The target was a dTTP/UTP pyrophosphatase from Bacteroidota.

Target sequence: MNSNRKLILASNSPRRKELLGQLGLTFEVKVKEVAEDYPEHLQRAQVAEYLANHKAEAYRADLQDEILITADTIVCLDNLVLNKPADEAEACRMLRQLSGKVHEVITGVCLLSQEKKDLFHDITQVHFRSLSEAEISYYVQNYQPYDKAGAYGAQEWMGMVAIDRIEGSYFNVMGLPVHLLYARLEKFTG

Starting minibinder sequence: SREEFRELMVEFYELLEKYMREYGLPPEEQRKIIKGLGDAFFAFLSNKGDEAYEKALELLEELIELLKEKMPEYAEEFEEFRERFEAAR

The predicted pose of the binder on its target:
């Protein structure tokens, strides 16, 4: 990293803070509430990039010499975006949809400064084993994954039960594609 | 086998949640322990053949030493899991 500019991470996610810190970067956390809706015609990576970009634009007027980092992670089964479930019934339906199938975890990332923007994404394919109704019910009742896209957390019990294989970055599944981010930051600051 | 190893990791996860709750570990410490187990699991998934076991076992052994330090009352059970993980490869 060849810049003295302050980095701002626009996320309160403990996992994203840890991942960015592991790159040896110094940064400040600033969080604004930003609407998470997106145009219905967008698909897959377009949704993730839109959300990361939309979040970044909320900070544009506040930036001076800083570089802002925003991220948004979604779960897609084909072209269906699986958002955070509203209740137990929806969480169970989402897990039934993912059961025995390959889905995508897509993180959109935006780098923003006063003079430029870099918008990109990373995709990881996640293979789920077939899940029984008992496994689904147990997880939803005991872990209440209502704050998780796709109704599950990869590091929670369901991840170990369900994930048979991943293709792509583990860090992307955790919420921030750190190797890609680091390379993009070097280019952004060079 | 890979399935036996995975099933052991699930069993270990369930045991750790129970023990951390009963012992009363601070939430920050609990997150560190669960992160350690998650890292071992994804090292296992990200590698093939004997290397998957070797990478996962390195991380599990480090985690088990931490667990014995943080919750010494359960040290014998943690050591039994170390042996079971070795046996399942």
């Amino acid at each position: 990293m060849n810049s003295n500019r302050k980095l701002i991470l626009a996320s309160n996610s403990p996992r994203r803070k840890e991942l960015l810190g592991q790159l040896g970067l110094t940064f400040e956390v600033k969080v604004k509430e930003v609407a998470e809706d997106y145009p219905e015609h967008l698909q897959r990576a377009q949704v993730a990039e839109y959300l990361a970009n939309h979040k970044a634009e909320a900070y544009r007027a506040d930036l001076q010499d800083e570089i802002l980092i925003t991220a948004d992670t979604i779960v897609c089964l084909d072209n269906l975006v699986l958002n955070k479930p509203a209740d137990e019934a929806e969480a169970c339906r989402m897990l039934r949809q993912l059961s025995g199938k390959v889905h995508e975890v897509i993180t959109g990332v935006c780098l923003l400064s006063q003079e430029k923007k870099d918008l990109f994404h990373d995709i990881t394919q996640v293979h789920f084993r077939s899940l029984s109704e008992a496994e689904i019910s147990y997880y939803v009742q005991n872990y209440q994954p209502y704050d998780k896209a796709g109704a599950y957390g990869a590091q929670e019990w369901m991840g170990m039960v369900a994930i048979d294989r991943i293709e792509g970055s583990y860090f992307n599944v955790m919420g921030l594609p750190v190797h890609l981010l680091y390379a993009r930051l070097e280019k952004f600051t060079g | 086998s890979r399935e036996e190893f995975r099933e052991l990791m699930v069993e270990f996860y369930e045991l750790l949640e129970k023990y951390m709750r009963e012992y009363g570990l601070p939430p920050e410490e609990q997150r560190k322990i669960i992160k350690g187990l998650g890292d071992a699991f994804f090292a296992f998934l990200s590698n093939k053949g004997d290397e998957a076991y070797e990478k996962a076992l390195e991380l599990l052994e480090e985690l088990i030493e931490l667990l014995k330090e943080k919750m010494p009352e359960y040290a014998e059970e943690f050591e039994e899991f170390r042996e079971r993980f070795e046996a399942a490869r």

All structures, and all gains or losses in binding, were computed rather than measured.

## Tyrosine 13 to phenylalanine

Against the target, the tyrosine 13 to phenylalanine mutant was predicted to perform far worse than the starting design, which served as the reference. On the binder's first helix, Tyr13 had nestled against target Tyr143, Glu156, Trp157 and Met160. The mutant could not be placed reliably on the target. Phenylalanine lacks only the hydroxyl, which suggested that this group mattered, although the packing contacts did not reveal why.

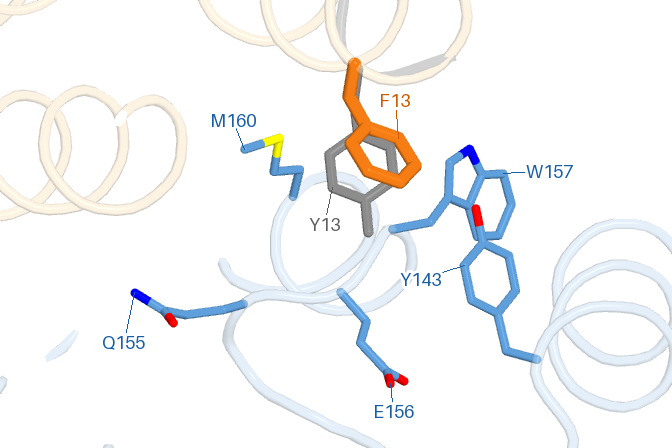
Tyrosine 13 (gray) to phenylalanine (orange), overlaid on the reference pose, with target Tyr143, Glu156, Trp157 and Met160 in blue. Throughout, dashed lines are the polar contacts of just the one model drawn; some don't hold up in repeat predictions, and the text doesn't count them.

## Tyrosine 13 to glycine, alanine 52 to aspartate

With tyrosine 13 to glycine and alanine 52 to aspartate, computed affinity fell far below the reference's. No dependable binding arrangement emerged. Glycine removed the whole ring from beside target Trp157 and Met160, whereas binder Ala52, on the third helix, had made no lasting target contact. The missing ring was the likelier cause, but the mutations were not separated.

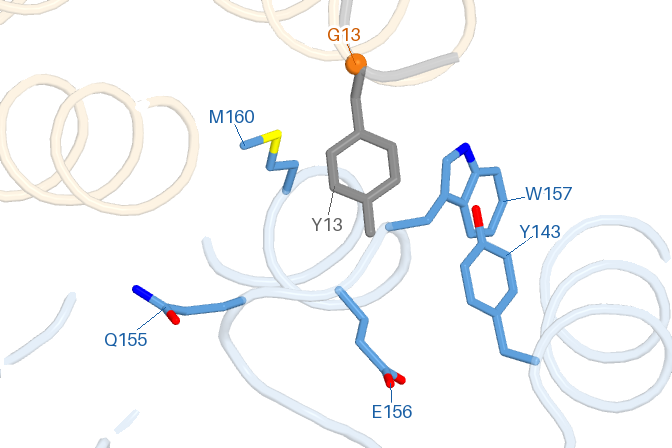
Tyrosine 13 to glycine, overlaid on the reference pose beside target Tyr143, Trp157 and Met160.

## Phenylalanine 41 to aspartate, leucine 45 to isoleucine

The binder with phenylalanine 41 to aspartate and leucine 45 to isoleucine was expected to bind far less avidly than the reference. On its second helix, Phe41 had covered target Gly159 and Met160, and Leu45 had met target Ile163. The mutant's placement was uncertain. Burying a carboxylate against this nonpolar patch was probably costly, though isoleucine's different branching may have contributed.

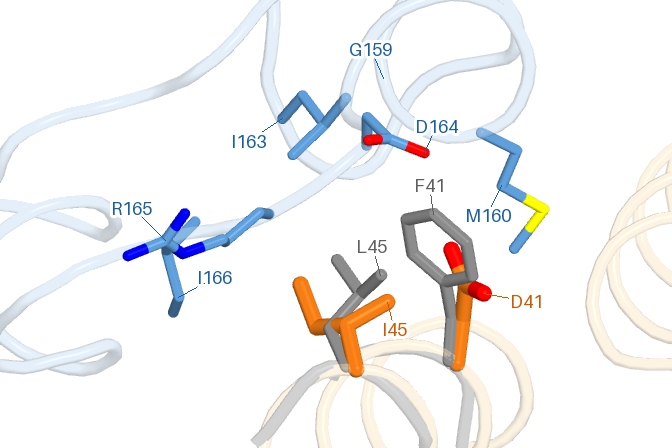
Phenylalanine 41 to aspartate and leucine 45 to isoleucine, overlaid on the reference pose near target Gly159, Met160 and Ile163.

## Valine 10 to tryptophan, glycine 38 to threonine

For valine 10 to tryptophan with glycine 38 to threonine, expected binding was much weaker than the reference's. Binder Val10 had rested on target Met160 and Val161, while binder Gly38 had only grazed target Gln155 and Met160. No convincing complex was obtained. Both mutations added bulk near target Met160, so either could have crowded the interface.

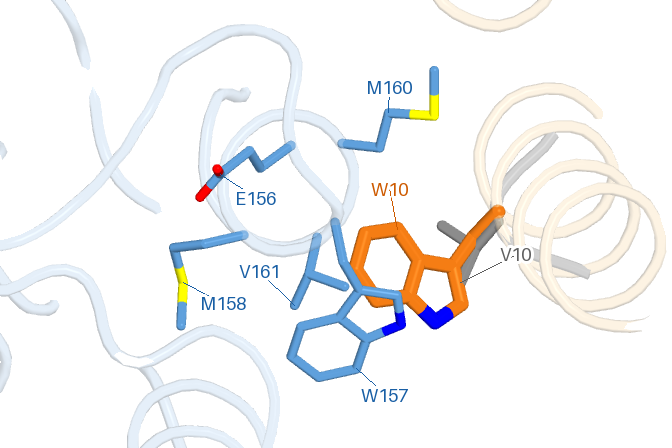
Valine 10 to tryptophan, overlaid on the reference pose beside target Trp157, Met160 and Val161.

## Aspartate 39 to methionine

Modelling suggested that aspartate 39 to methionine severely hindered recognition relative to the reference. Binder Asp39, on the second helix, had formed a hydrogen bond with target Tyr170. Methionine is a poor partner for a phenolic hydroxyl, which may explain why the mutant found no well-defined position.

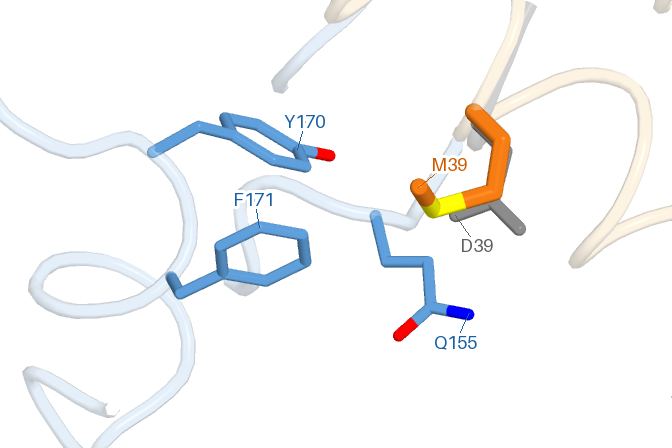
Aspartate 39 to methionine, with target Gln155, Tyr170 and Phe171.

## Lysine 35 to phenylalanine

The lysine 35 to phenylalanine form was predicted to perform better against the target than the reference. Binder Lys35, on the second helix, had lain against target Glu18 and formed a salt bridge with it. Phenylalanine gave up the bridge but packed against both Glu18 and Arg15 of the target, and binder Arg31 gained contact with target Pro14. Charged side chains have hydrocarbon stems, and covering these with a ring was plausibly worth more than the ion pair. This mutant became the reference.

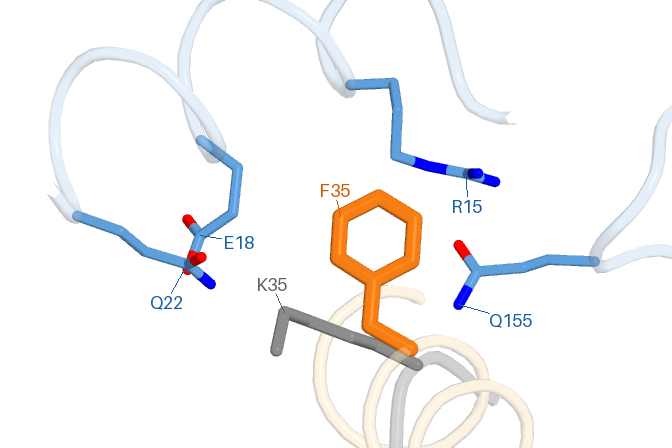
Lysine 35 to phenylalanine, with target Arg15, Glu18, Gln22 and Gln155.

## Phenylalanine 35 to tryptophan, glycine 38 to valine

With phenylalanine 35 to tryptophan and glycine 38 to valine, predicted affinity dropped sharply from the reference's. The mutant had no trustworthy placement. The larger ring may have fitted poorly on target Arg15 and Glu18, or valine may have lacked room where glycine had skimmed target Gln155 and Met160.

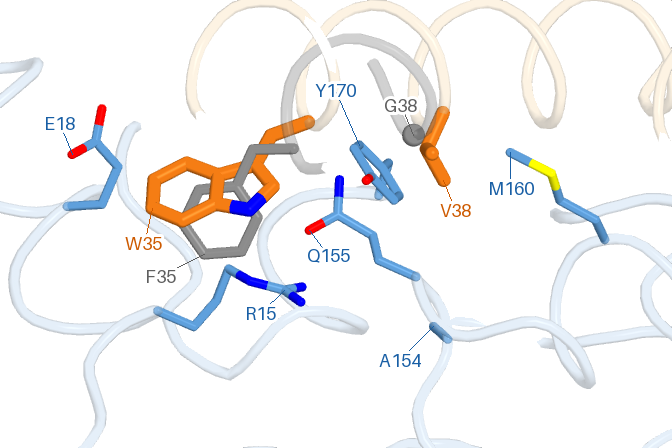
Phenylalanine 35 to tryptophan and glycine 38 to valine, overlaid on the reference pose near target Arg15, Glu18, Gln155 and Met160.

## Arginine 6 to valine, arginine 31 to tryptophan

The binder with arginine 6 to valine and arginine 31 to tryptophan was predicted to bind much less avidly than the reference. Despite the nearby positive charge of target Arg129, binder Arg6 had reached from the first helix to hydrogen-bond with the target backbone at Met160 and Val161. Valine's side chain cannot do this, and tryptophan may also have disturbed the contact with target Pro14. The resulting complex was poorly defined, and neither mutation could be singled out.

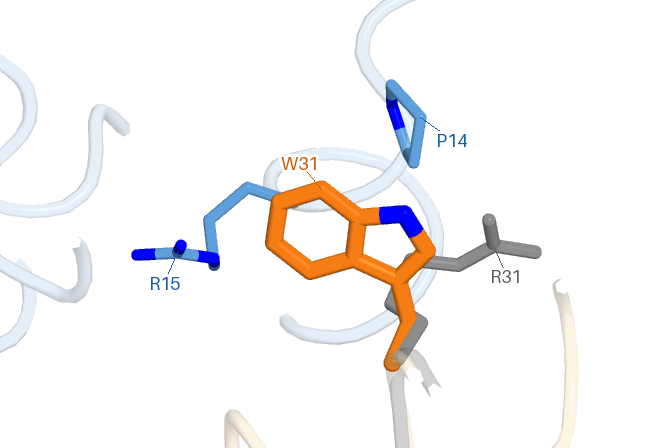
Arginine 31 to tryptophan, overlaid on the reference pose beside target Pro14 and Arg15.

## Phenylalanine 42 to aspartate

For phenylalanine 42 to aspartate, binding was expected to be far weaker than the reference's. Binder Phe42, on the second helix, had touched target Ala154, Ile163, Ile166 and Tyr170, and aspartate retained only Tyr170. New contacts from binder Phe35 to target Leu19 and Met174 did not compensate. A charge in this largely hydrophobic setting probably paid heavily for shedding its water.

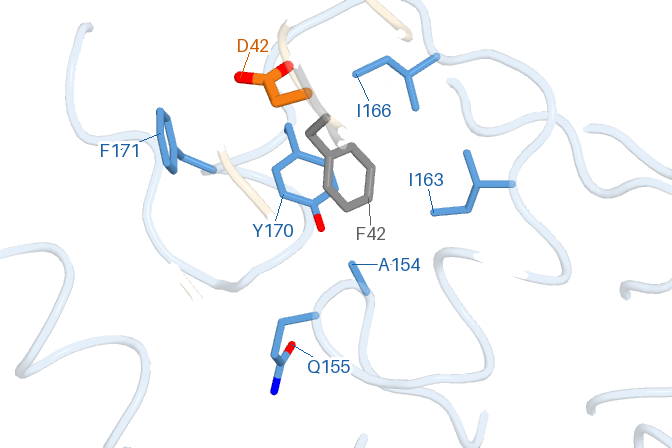
Phenylalanine 42 to aspartate, with target Ala154, Ile163, Ile166 and Tyr170.

## Phenylalanine 35 to lysine, serine 46 to threonine

The model indicated that phenylalanine 35 to lysine with serine 46 to threonine greatly impaired recognition compared with the reference. Lysine restored the salt bridge to target Glu18, but packing against target Arg15 and Pro14 disappeared and the binder shifted. Binder Ser46 had brushed target Ile166, whereas threonine brushed target Tyr170. Undoing the earlier favorable mutation likely explained part of the loss, and threonine may have added to it.

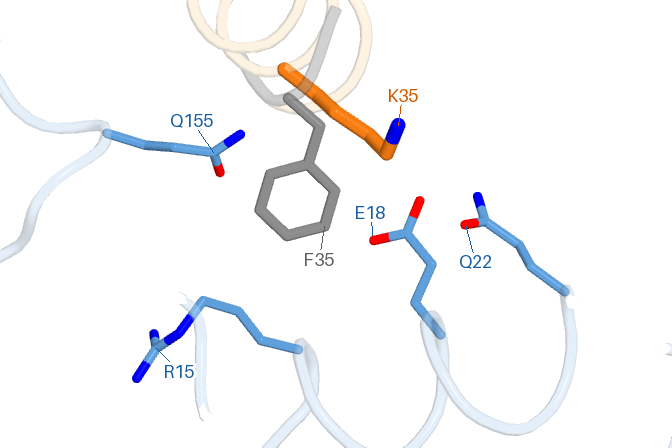
Phenylalanine 35 to lysine, with target Arg15, Glu18, Gln22 and Gln155.

## Arginine 6 to phenylalanine

Against the target, the arginine 6 to phenylalanine form was predicted to fare far worse than the reference. Its orientation remained unresolved. The ring removed a like charge near target Arg129 but could not replace the hydrogen bonds to the target backbone at Met160 and Val161. Those bonds apparently outweighed any repulsion.

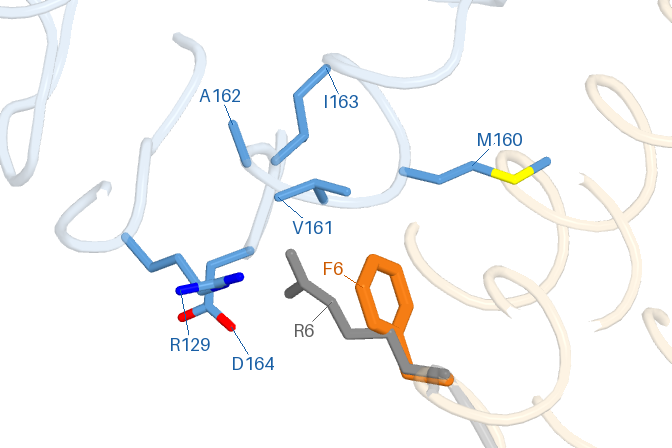
Arginine 6 to phenylalanine, overlaid on the reference pose near target Arg129, Met160 and Val161.

## Glutamate 14 to lysine

With glutamate 14 to lysine on the binder, computed affinity decreased steeply relative to the reference. Glu14, on the binder's first helix, had both leaned on target Trp157 and hydrogen-bonded to it. Lysine offers a similar hydrocarbon stem but cannot accept a bond from the indole NH, a plausible reason why no credible complex emerged.

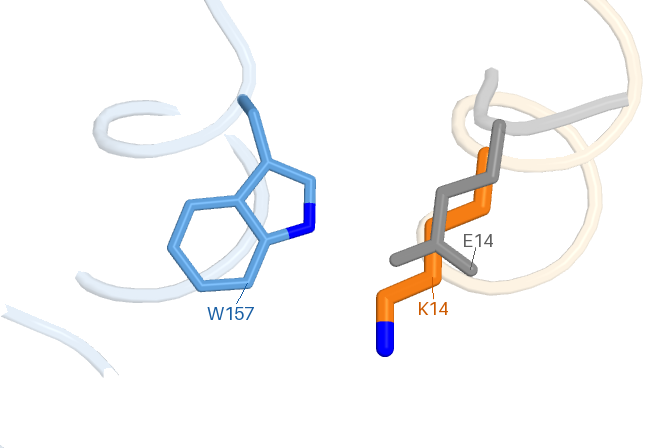
Glutamate 14 to lysine, with target Trp157.

## Glycine 38 to glutamate, phenylalanine 41 to tyrosine

The binder with glycine 38 to glutamate and phenylalanine 41 to tyrosine was expected to bind far less avidly than the reference. It could not be positioned with confidence. Glutamate added bulk and charge near target Gln155 and Met160, while tyrosine added a hydroxyl to the ring that had covered target Gly159 and Met160. Either could have spoiled the close nonpolar fit.

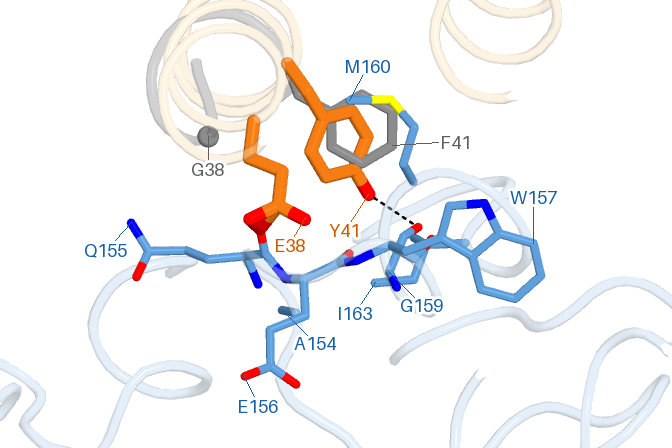
Glycine 38 to glutamate and phenylalanine 41 to tyrosine, with target Gln155, Gly159 and Met160.

## Phenylalanine 42 to glycine

For phenylalanine 42 to glycine, expected binding was stronger than the reference's. The ring's packing against target Ala154, Ile163, Ile166 and Tyr170 dwindled to a glancing contact with Tyr170. Other binder residues gained, however: Phe41 reached target Ile163, Leu45 reached target Ile166, and Arg2 hydrogen-bonded to the backbone of target Asp164.

Removing the ring may have let the helices settle more snugly. It also implied that the earlier aspartate had suffered from what it introduced, probably its charge, since the ring itself was dispensable. This mutant, which retained Phe35, became the reference.

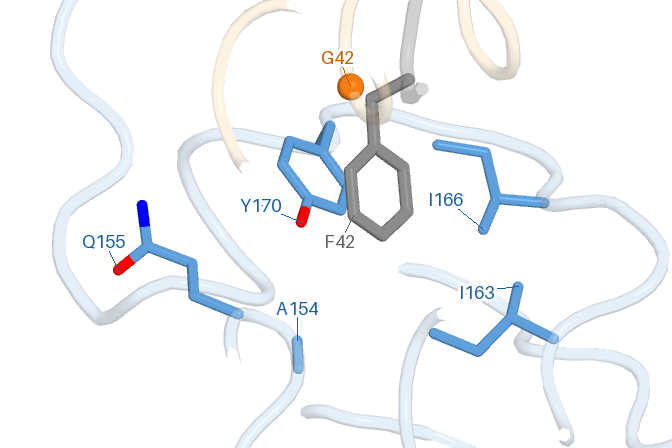
Phenylalanine 42 to glycine, with target Ala154, Ile163, Ile166 and Tyr170.

## Arginine 31 to aspartate, leucine 45 to valine

Modelling suggested that arginine 31 to aspartate with leucine 45 to valine enhanced recognition over the reference. Binder position 31 lost its contact with target Pro14 and found no steady replacement. Binder Leu45 had packed against target Ile163, Ile166 and Tyr170. Valine kept both isoleucines, exchanged Tyr170 for target Arg165, and made a backbone-to-backbone hydrogen bond with target Ile166, against which binder Ser46 now also rested.

The shorter side chain plausibly let the backbones approach, although neither mutation was tested alone. Both were carried into the new reference.

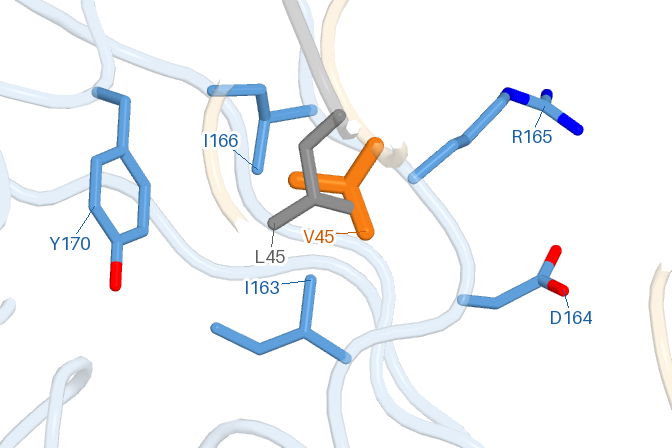
Leucine 45 to valine, with target Ile163, Arg165, Ile166 and Tyr170.

## Arginine 6 to tryptophan

The arginine 6 to tryptophan form was predicted to perform far worse against the target than the reference. Binder Arg6 had lain along target Arg129 while hydrogen-bonding to the backbone of target Met160. The mutant lacked a reliable binding mode. Tryptophan can donate a hydrogen bond, but its rigid ring probably could not reproduce arginine's flexible reach.

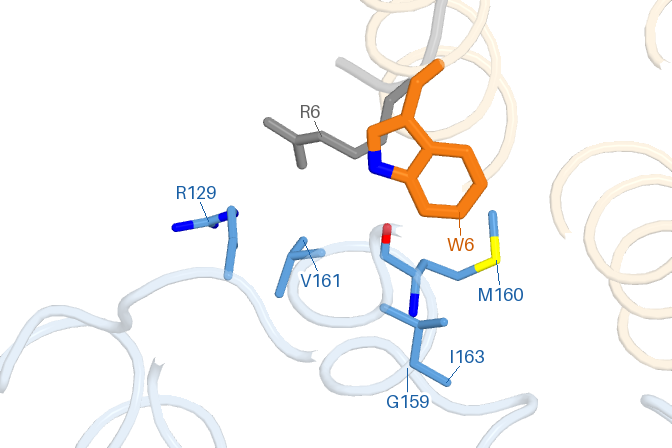
Arginine 6 to tryptophan, with target Arg129, Met160 and Val161.

## Arginine 6 to tyrosine, phenylalanine 41 to leucine

With arginine 6 to tyrosine and phenylalanine 41 to leucine, modelled affinity was much lower than the reference's, and the bound geometry was uncertain. Tyrosine probably forfeited arginine's bond to the backbone of target Met160. Leucine offered less surface than the ring that had spanned target Gly159, Met160, Ile163 and Tyr170. Their shares of the loss could not be told apart.

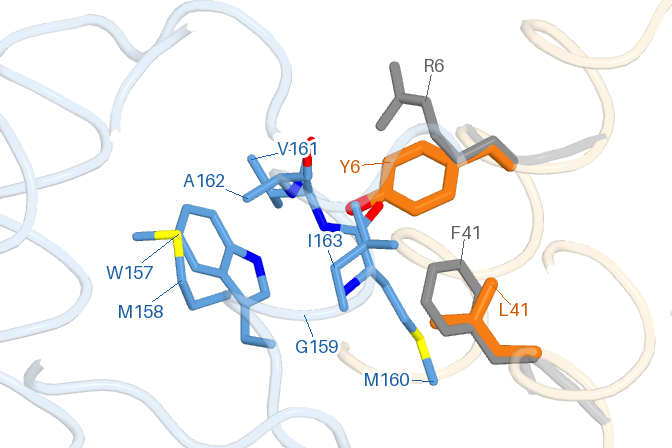
Arginine 6 to tyrosine and phenylalanine 41 to leucine, overlaid on the reference pose near target Gly159, Met160 and Ile163.

## What the predictions favored

The best design combined lysine 35 to phenylalanine, phenylalanine 42 to glycine, arginine 31 to aspartate and leucine 45 to valine. It was predicted to bind far better than the starting design, with a confidently modelled interface.

Final sequence: SREEFRELMVEFYELLEKYMREYGLPPEEQDKIIFGLGDAFGAFVSNKGDEAYEKALELLEELIELLKEKMPEYAEEFEEFRERFEAAR

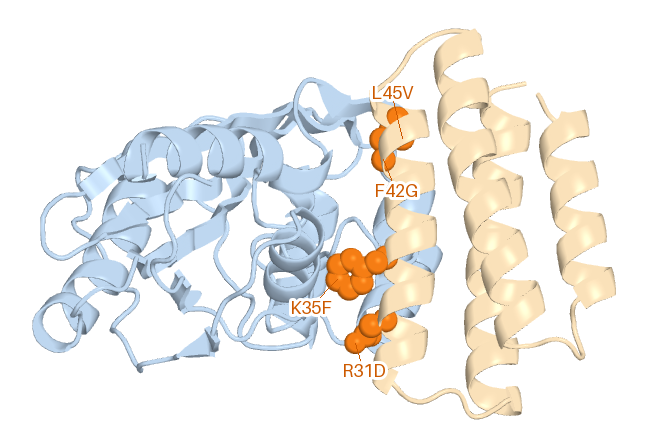
The final complex, with the target pale blue, the binder pale orange and side chains differing from the start as orange spheres.

The predictions favored close nonpolar packing around target Met160, supplied by binder Val10, Tyr13, Leu37 and Phe41. On the binder's first helix, they preferred tyrosine at 13, arginine at 6 to reach the target backbone, and glutamate at 14 to partner target Trp157. Binder Arg2 and Glu17 added hydrogen bonds to target Asp164 and Tyr143, respectively, but like Leu37 were never varied.

On the binder's second helix, they favored phenylalanine at 35 against target Arg15 and Glu18, glycine at 42, and a compact valine at 45 beside target Ile166, the last tested only alongside Asp31. Aspartate was preferred to methionine at 39, although its hydrogen bond was absent from the final interface.

Changes to avoid in the binder, by these predictions, included aromatic rings at 6, charge reversal at 14, aspartate at 42 and loss of the Tyr13 hydroxyl. Enlarging Val10 or Gly38, or replacing Phe41, also accompanied large predicted losses, though that evidence came only from double mutants.